Designing a minibinder against bacterial inosine-5'-monophosphate dehydrogenase

The target is bacterial inosine-5'-monophosphate dehydrogenase, an enzyme of guanine nucleotide synthesis, and the sequence here may be just one domain of it. The site is a mostly helical surface with hydrophobic side chains among polar and charged ones.

Target sequence: MKTVAQILKSKPVDTVYKVRPSDSVLDALTLMAEARIGAVLVSEDDRAIVGIFTERDYARKVALMGRTSVDTPVRDVMTSAVRYVSPEQTNEECMTLMTQHRIRHLPVMKDGELVGLLSIGDLVKAIITEQQFTIDQLENYIMGGSAALVGTSPSRPS

Starting binder, 76 residues: SSPILRLPRAFVRVQREEGIDLEEAIEEFERFMNIYIGGADDEPSEEEFAAMSPEEQAKYRRYERIFRRALREAQQ

Predicted complex (target, then binder):
């Protein structure tokens, strides 16, 4: 069972992208496109997260409502009911929260500071990769050509 | 435990039986998890599906089958 801290540490990129509430939707979409992500956090300064803005928010609250990306501040269309998790919580708790509340992102807070962002993809990847690694290790140990007593150089365990 | 917690294990078992590349399987499992969480709004429409290439359609159908099988096994 992995913790949030372990999942964050294993991510290849842990940059958390933010915009200010007064920034335009265009600013947020530009950042999301450049970073190839589906959501950005909304924060006035480095302390409190006031919302999250997603591609889903754009489609439902900007495009379908006939608003323009350049003229709409993110605060007007962001999701402001943000749910947080701590580094000590488990991937199972996060998966439960996401499915129960139909949410796809969880900001990670430690001692009042933002330390990361988890997506459903991060949780899925962490769980599947751990299980596949375990299966591969068992197969390599039992069935692999490194059944190893016949003159092989053992690999370092990982 | 909840079927949602067992679903990744069931998916890995089915993925290995199907001989599917792991990185591709992770991406497609994430896609179908997003559909599972979000519901019909995240499924491709009939028009969107029809616009896919035959290869893309076959891939979608294959992973839909794999995900549904994994979900059934997770519910047992």
């Amino acid at each position: 069972m992995k913790t949030v801290a372990q999942i964050l540490k294993s991510k290849p990129v842990d940059t958390v992208y933010k915009v200010r509430p007064s920034d335009s939707v265009l600013d947020a979409l530009t950042l999301m496109a450049e970073a190839r992500i589906g959501a950005v956090l909304v924060s006035e300064d480095d302390r409190a997260i006031v919302g999250i803005f997603t591609e889903r928010d754009y489609a439902r609250k900007v495009a379908l409502m006939g608003r323009t990306s350049v003229d709409t501040p993110v605060r007007d269309v962001m999701t402001s009911a943000v749910r947080y998790v701590s580094p000590e919580q488990t991937n199972e708790e996060c998966m439960t929260l996401m499915t129960q509340h139909r949410i796809r992102h969880l900001p990670v807070m430690k001692d009042g500071e933002l330390v990361g962002l988890l997506s459903i993809g991060d949780l899925v990847k962490a769980i599947i990769t751990e299980q596949q690694f375990t299966i591969d290790q068992l197969e390599n140990y039992i069935m692999g050509g490194s059944a190893a007593l016949v003159g092989t150089s053992p690999s370092r365990p990982s | 435990s909840s079927p949602i917690l067992r679903l990744p294990r069931a998916f890995v078992r089915v993925q290995r039986e199907e001989g599917i590349d792991l990185e591709e399987a992770i991406e497609e499992f994430e896609r179908f998890m997003n559909i599972y969480i979000g519901g019909a709004d995240d499924e491709p429409s009939e028009e969107e599906f029809a616009a896919m290439s035959p290869e893309e359609q076959a891939k979608y159908r294959r992973y839909e089958r794999i995900f549904r099988r994994a979900l059934r096994e997770a519910q047992q």

All structures and binding outcomes here are computed rather than measured. Each mutant is made from the best design so far, called the baseline, and compared with it. Replacements are always in the binder, which initially meets the target through helix 1, helix 2 and the loop that follows.

With L5→P, R9→N, N34→Q and D42→M, the baseline is predicted to remain by far the better binder. No reliable complex emerges. Methionine cannot keep D42's salt bridges to target R56 and R104, and proline may distort helix 1, though neither effect is isolated.

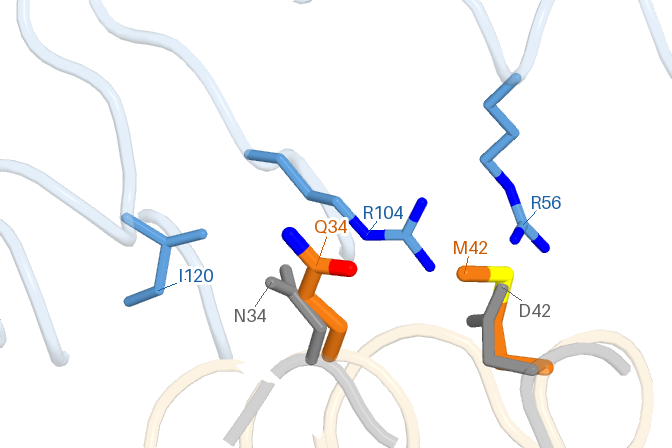
D42→M and N34→Q near target R56, R104 and I120, with old side chains gray, new ones orange and target residues blue. Dashes in these pictures mark polar contacts in a single prediction; the text follows the consensus of the predictions, so the two can differ.

Following L5→Y, P8→F, E30→V and G39→W, predicted binding is greatly reduced, and the binder's placement becomes uncertain. The new aromatic rings may crowd the interface where smaller residues meet target E92 and I127 or graze R102.

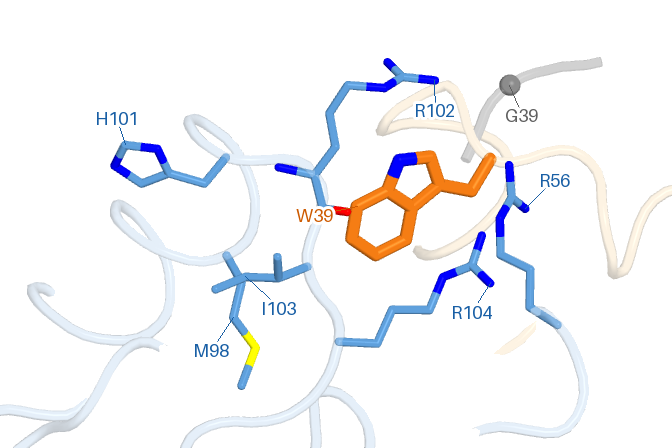
G39→W laid onto the earlier design's pose, near target R56, R102 and R104.

What L5→V does is boost predicted binding, making this mutant the baseline. Valine rests against target E92 as leucine does, while binder M33 gains contact with target M95. The shorter side chain may let the helices settle more snugly.

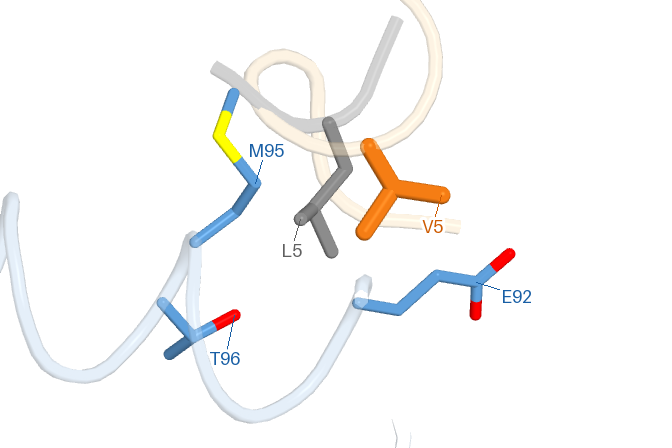
L5→V beside target E92, M95 and T96.

If P8→A, R9→Y and L71→K go ahead, the baseline is expected to be roughly matched, so it stays. Alanine keeps the contact with target I127, tyrosine reaches target I135 as well as Q131, and position 71 makes no lasting contact. Binder S2 gains a hydrogen bond to target E92, but binder M33 leaves target M95 and I120, perhaps offsetting the gains.

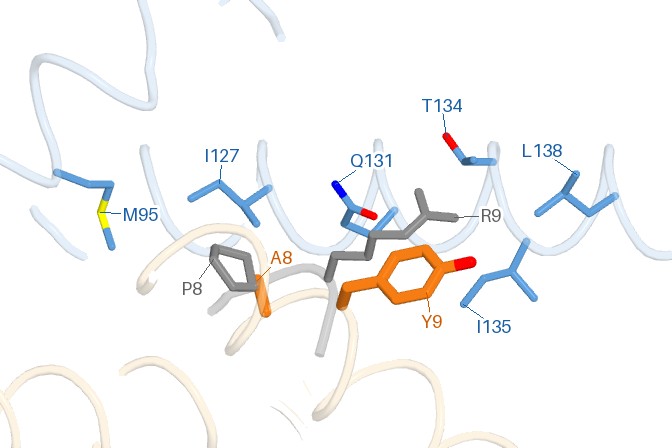
R9→Y and P8→A near target I127, Q131 and I135.

Following R9→Y alone, modelled binding is essentially unaltered, and arginine is retained. Either side chain lies against target Q131, so the ring appears to add little by itself.

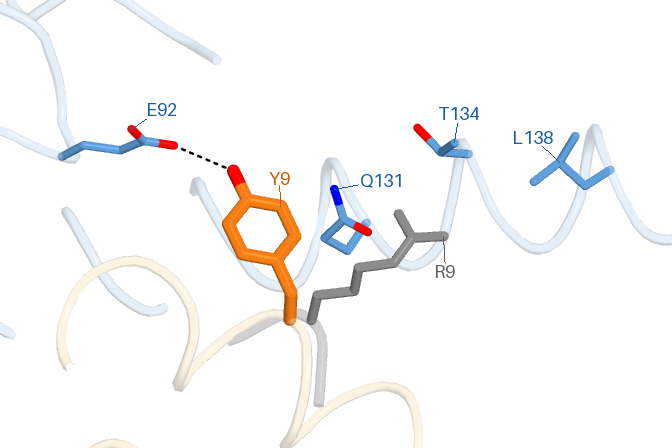
R9→Y near target E92, Q131 and T134.

Together, V5→N, R16→Q, F29→Y and D41→S sharply reduce predicted binding, leaving no convincing pose. Neutral glutamine cannot reproduce R16's salt bridges to target D136 and E139. Tyrosine also brings a hydroxyl toward hydrophobic target V124 and I128, where burying it could be costly.

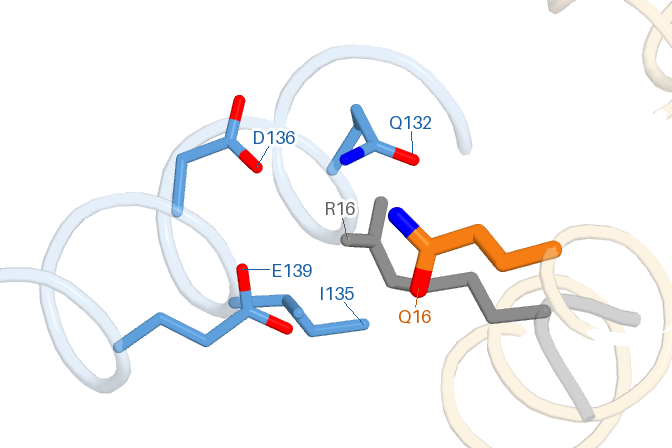
R16→Q near target Q132, I135, D136 and E139.

If I37→L goes ahead, the baseline is predicted to be the better binder. Leucine still touches target T99 and I120 but loses target R102 and R104, including a backbone hydrogen bond to R102. These side chains are isomers, so shape probably matters at this end of helix 2.

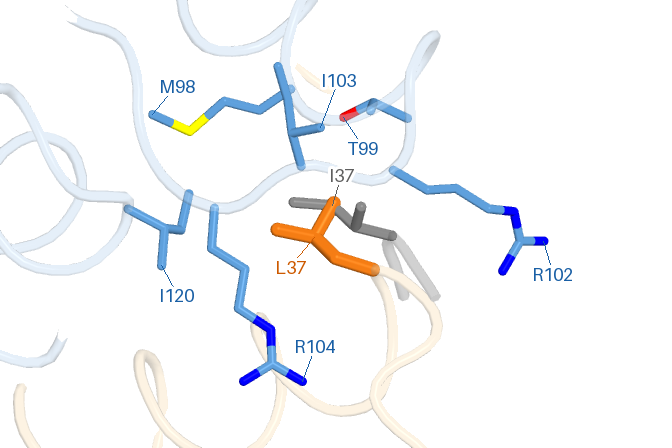
I37→L among target T99, R102, R104 and I120.

Following R9→I, L22→V and I37→L, computed binding is reduced. Isoleucine keeps the contact with target Q131, but valine falls short of target Q132, and position 37 loses its packing against target R102, R104 and I120. Salt bridges to target D136 and R56 also disappear, suggesting widespread loosening.

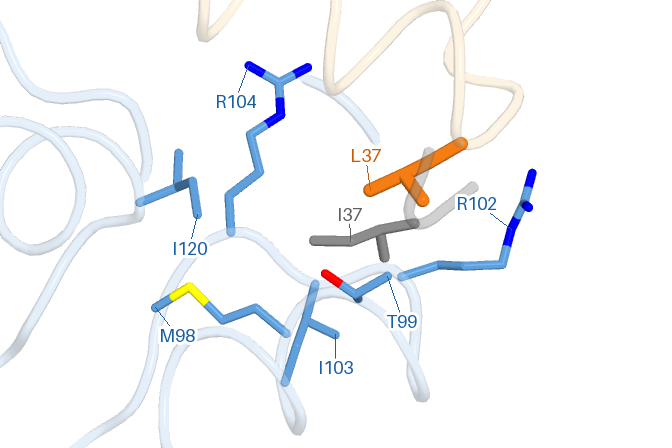
I37→L in this combination, near target M98, T99 and R102.

What P8→A, R9→Y and E56→D do is greatly boost predicted binding, and all are carried forward. A8 stays on target I127, Y9 spans target Q131 and I135, and binder S2 hydrogen-bonds to target E92. The earlier mutant containing L71→K has these same contacts, and neither position 56 nor 71 steadily touches the target, so contacts do not explain the difference.

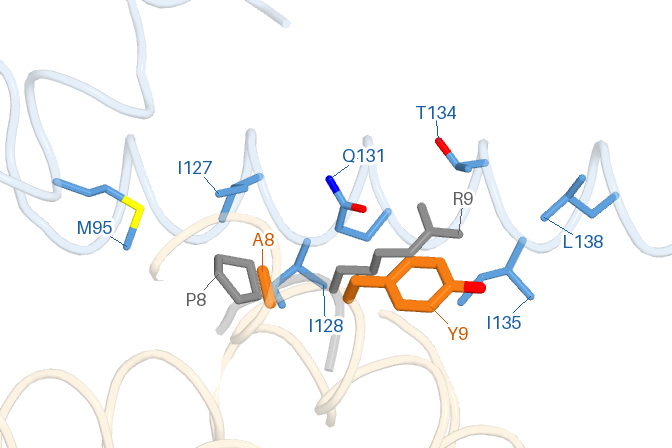
R9→Y and P8→A near target I127, I128, Q131 and I135.

With Y9→V, V12→H and E30→M, the baseline is expected to bind far better. The mutant cannot be placed with confidence. V12 nestles among target I128, Q131, Q132 and I135, where a larger, polar histidine may fit poorly, and valine at position 9 lacks tyrosine's reach.

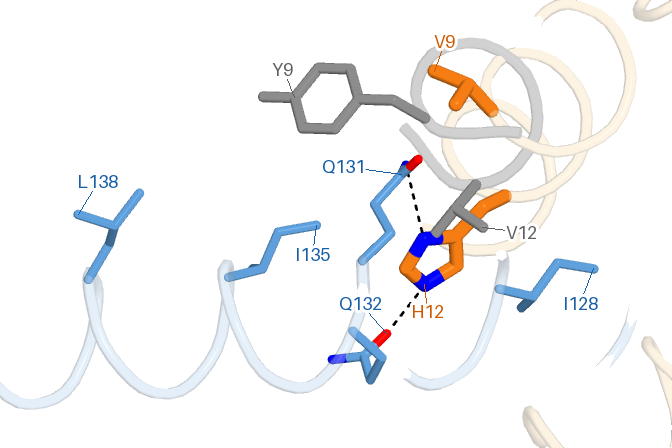
V12→H and Y9→V near target I128, Q131, Q132 and I135.

Following Y9→R, I26→R, F29→L and D41→E, predicted binding falls steeply, despite new salt bridges from E41 to target R56 and R60. Position 9 loses target I135, and binder D42 loses target R60. Positions 26 and 29 keep their partners, but R26 puts positive charge beside target K125, a plausible penalty.

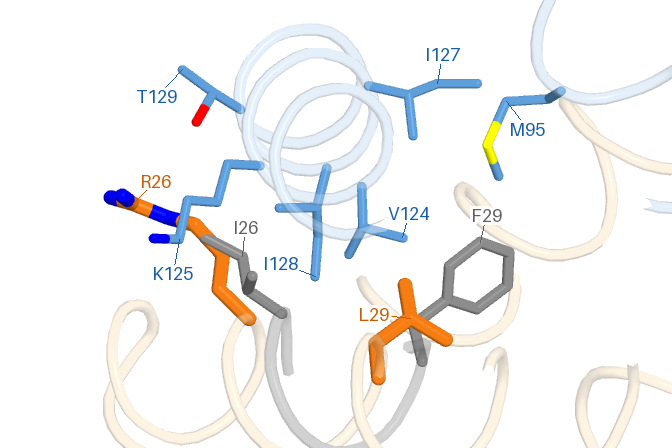
I26→R and F29→L near target V124, K125 and I128.

The effect of V5→L, A8→P and Y9→R is a large drop in modelled binding. Position 9 gives up target I135, and binder S2 lets go of target E92. This mutant is simply the starting design plus E56→D, so that replacement alone cannot account for the baseline's advantage.

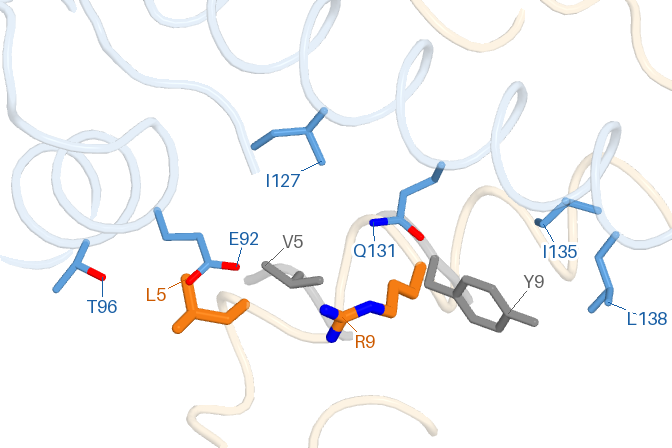
Y9→R and V5→L near target E92, Q131 and I135.

If E30→N goes ahead, the baseline is predicted to stay the better binder. Glutamate on helix 2 touches target G121 and V124, whereas asparagine reaches only V124. The shorter reach or the lost charge could be responsible.

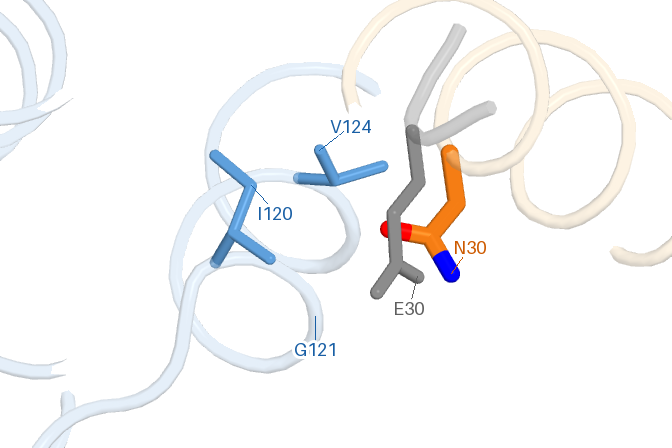
E30→N beside target I120, G121 and V124.

Following I4→F, A10→I, A25→Q and F29→L, predicted binding is enhanced, and this mutant becomes the baseline. Phenylalanine extends position 4's contact from target M95 to T99, and Q25 newly reaches target I128. L29 keeps target V124 and I128, while I10 makes no lasting contact. Binder S2 moves its hydrogen bond from target E92 to T96, and binder A8 leaves target I127. Broader packing may explain the gain, but no single replacement can be credited.

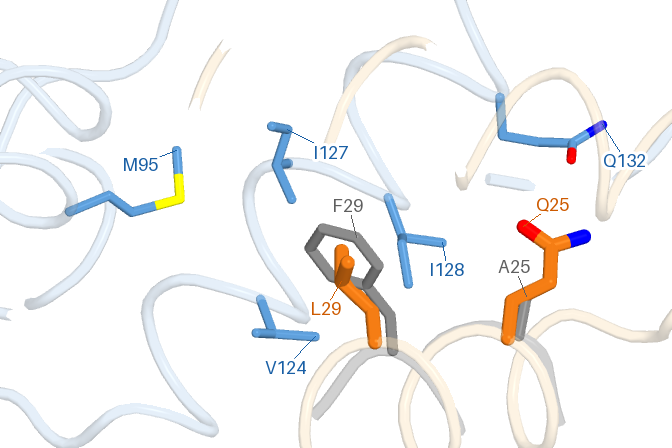
F29→L and A25→Q near target V124, I127 and I128.

What V5→F, I20→Q and D42→Q do is severely reduce predicted binding, with no dependable pose. Phenylalanine may be too bulky for valine's place against target E92 and M95. Glutamine at 42 also removes the charge that pairs with target R56, R60 and R104.

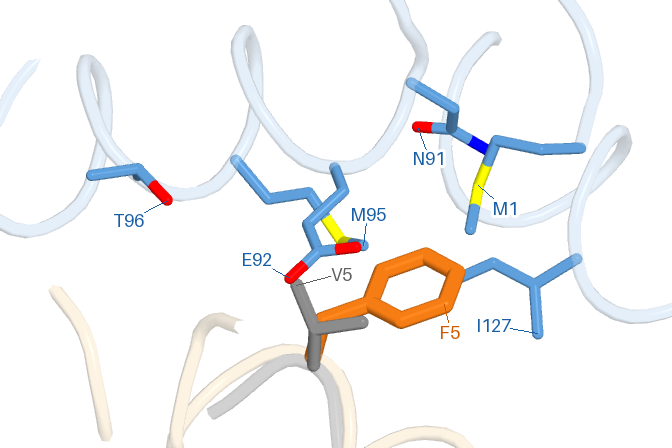
V5→F near target E92, M95 and T96.

With Y9→R, I26→L, N34→T and D41→G, the baseline is expected to be much the better binder, and the mutant's position is unclear. In the baseline, Y9 hydrogen-bonds to target E92 and lies against target I127 and Q131, while N34 hydrogen-bonds to target R104. Replacing both may loosen both helices at once.

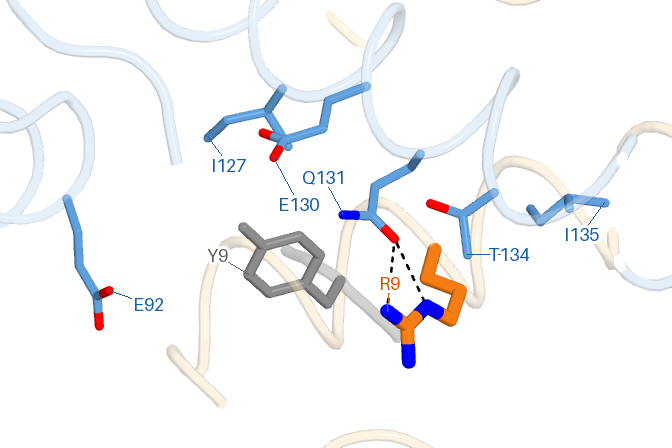
Y9→R near target E92, I127 and Q131.

Following M33→Q, computed binding is greatly reduced, and no trustworthy complex is found. Methionine sits in a largely hydrophobic patch formed by target M95, M98, T99 and I120. Glutamine is similar in length, so the likely problem is burying its polar amide without suitable partners.

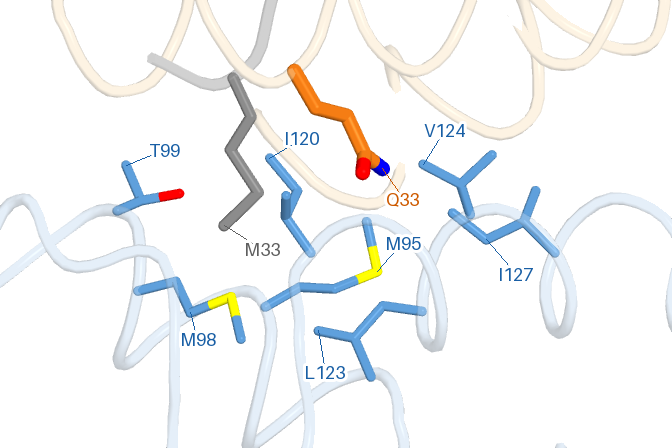
M33→Q among target M95, M98, T99 and I120.

Together, A8→I, L22→Y and N34→F cut predicted binding sharply and leave the pose unresolved. Each adds bulk, which may crowd places such as L22's contact with target Q132. Phenylalanine also cannot supply N34's hydrogen bond to target R104.

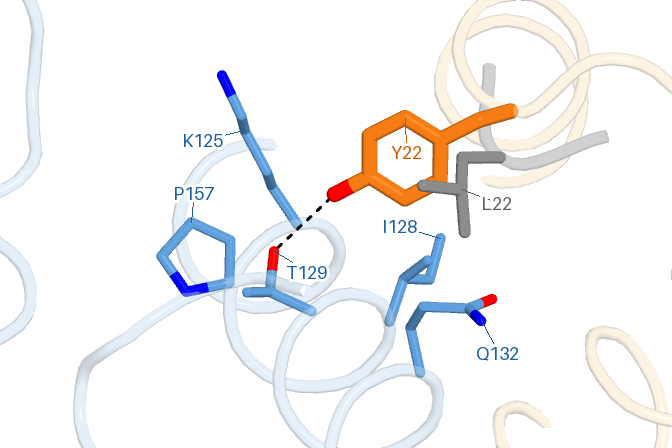
L22→Y near target K125, I128, T129 and Q132.

The best design overall carries I4→F, L5→V, P8→A, R9→Y, A10→I, A25→Q, F29→L and E56→D. Its interface is confidently modelled, and it is predicted to bind far better than the start.

Final sequence: SSPFVRLAYIFVRVQREEGIDLEEQIEELERFMNIYIGGADDEPSEEEFAAMSPEDQAKYRRYERIFRRALREAQQ

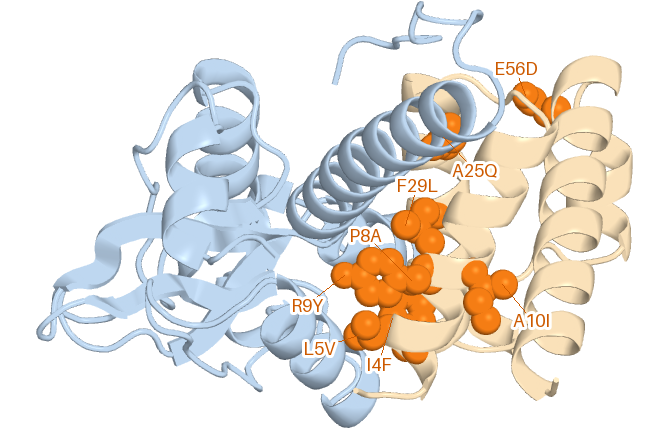
The final complex, with the target pale blue, the binder pale orange and side chains that differ from the start as orange spheres.

The predictions favor a hydrophobic face on binder helix 2, with M33 and I37 against target M98, T99 and I120, and I26 and L29 around target I128. Single replacements support methionine over glutamine at 33, isoleucine over leucine at 37, and glutamate over asparagine at 30. On helix 1, they support compact valine over leucine at 5. Aromatic F4 and Y9, small A8 and helix 2's Q25 are favored only as parts of combinations.

Around this core, the favored designs keep binder V12 small, R16 and N34 available to hydrogen-bond with target Q132 and R104 respectively, and an acidic D42 facing target R56, R60 and R104. The clearest thing to avoid is a polar amide at binder position 33. Bulky rings at 5, positive charge at 26 and a neutral residue at 42 also look unfavorable, although that evidence comes only from mutants with several replacements.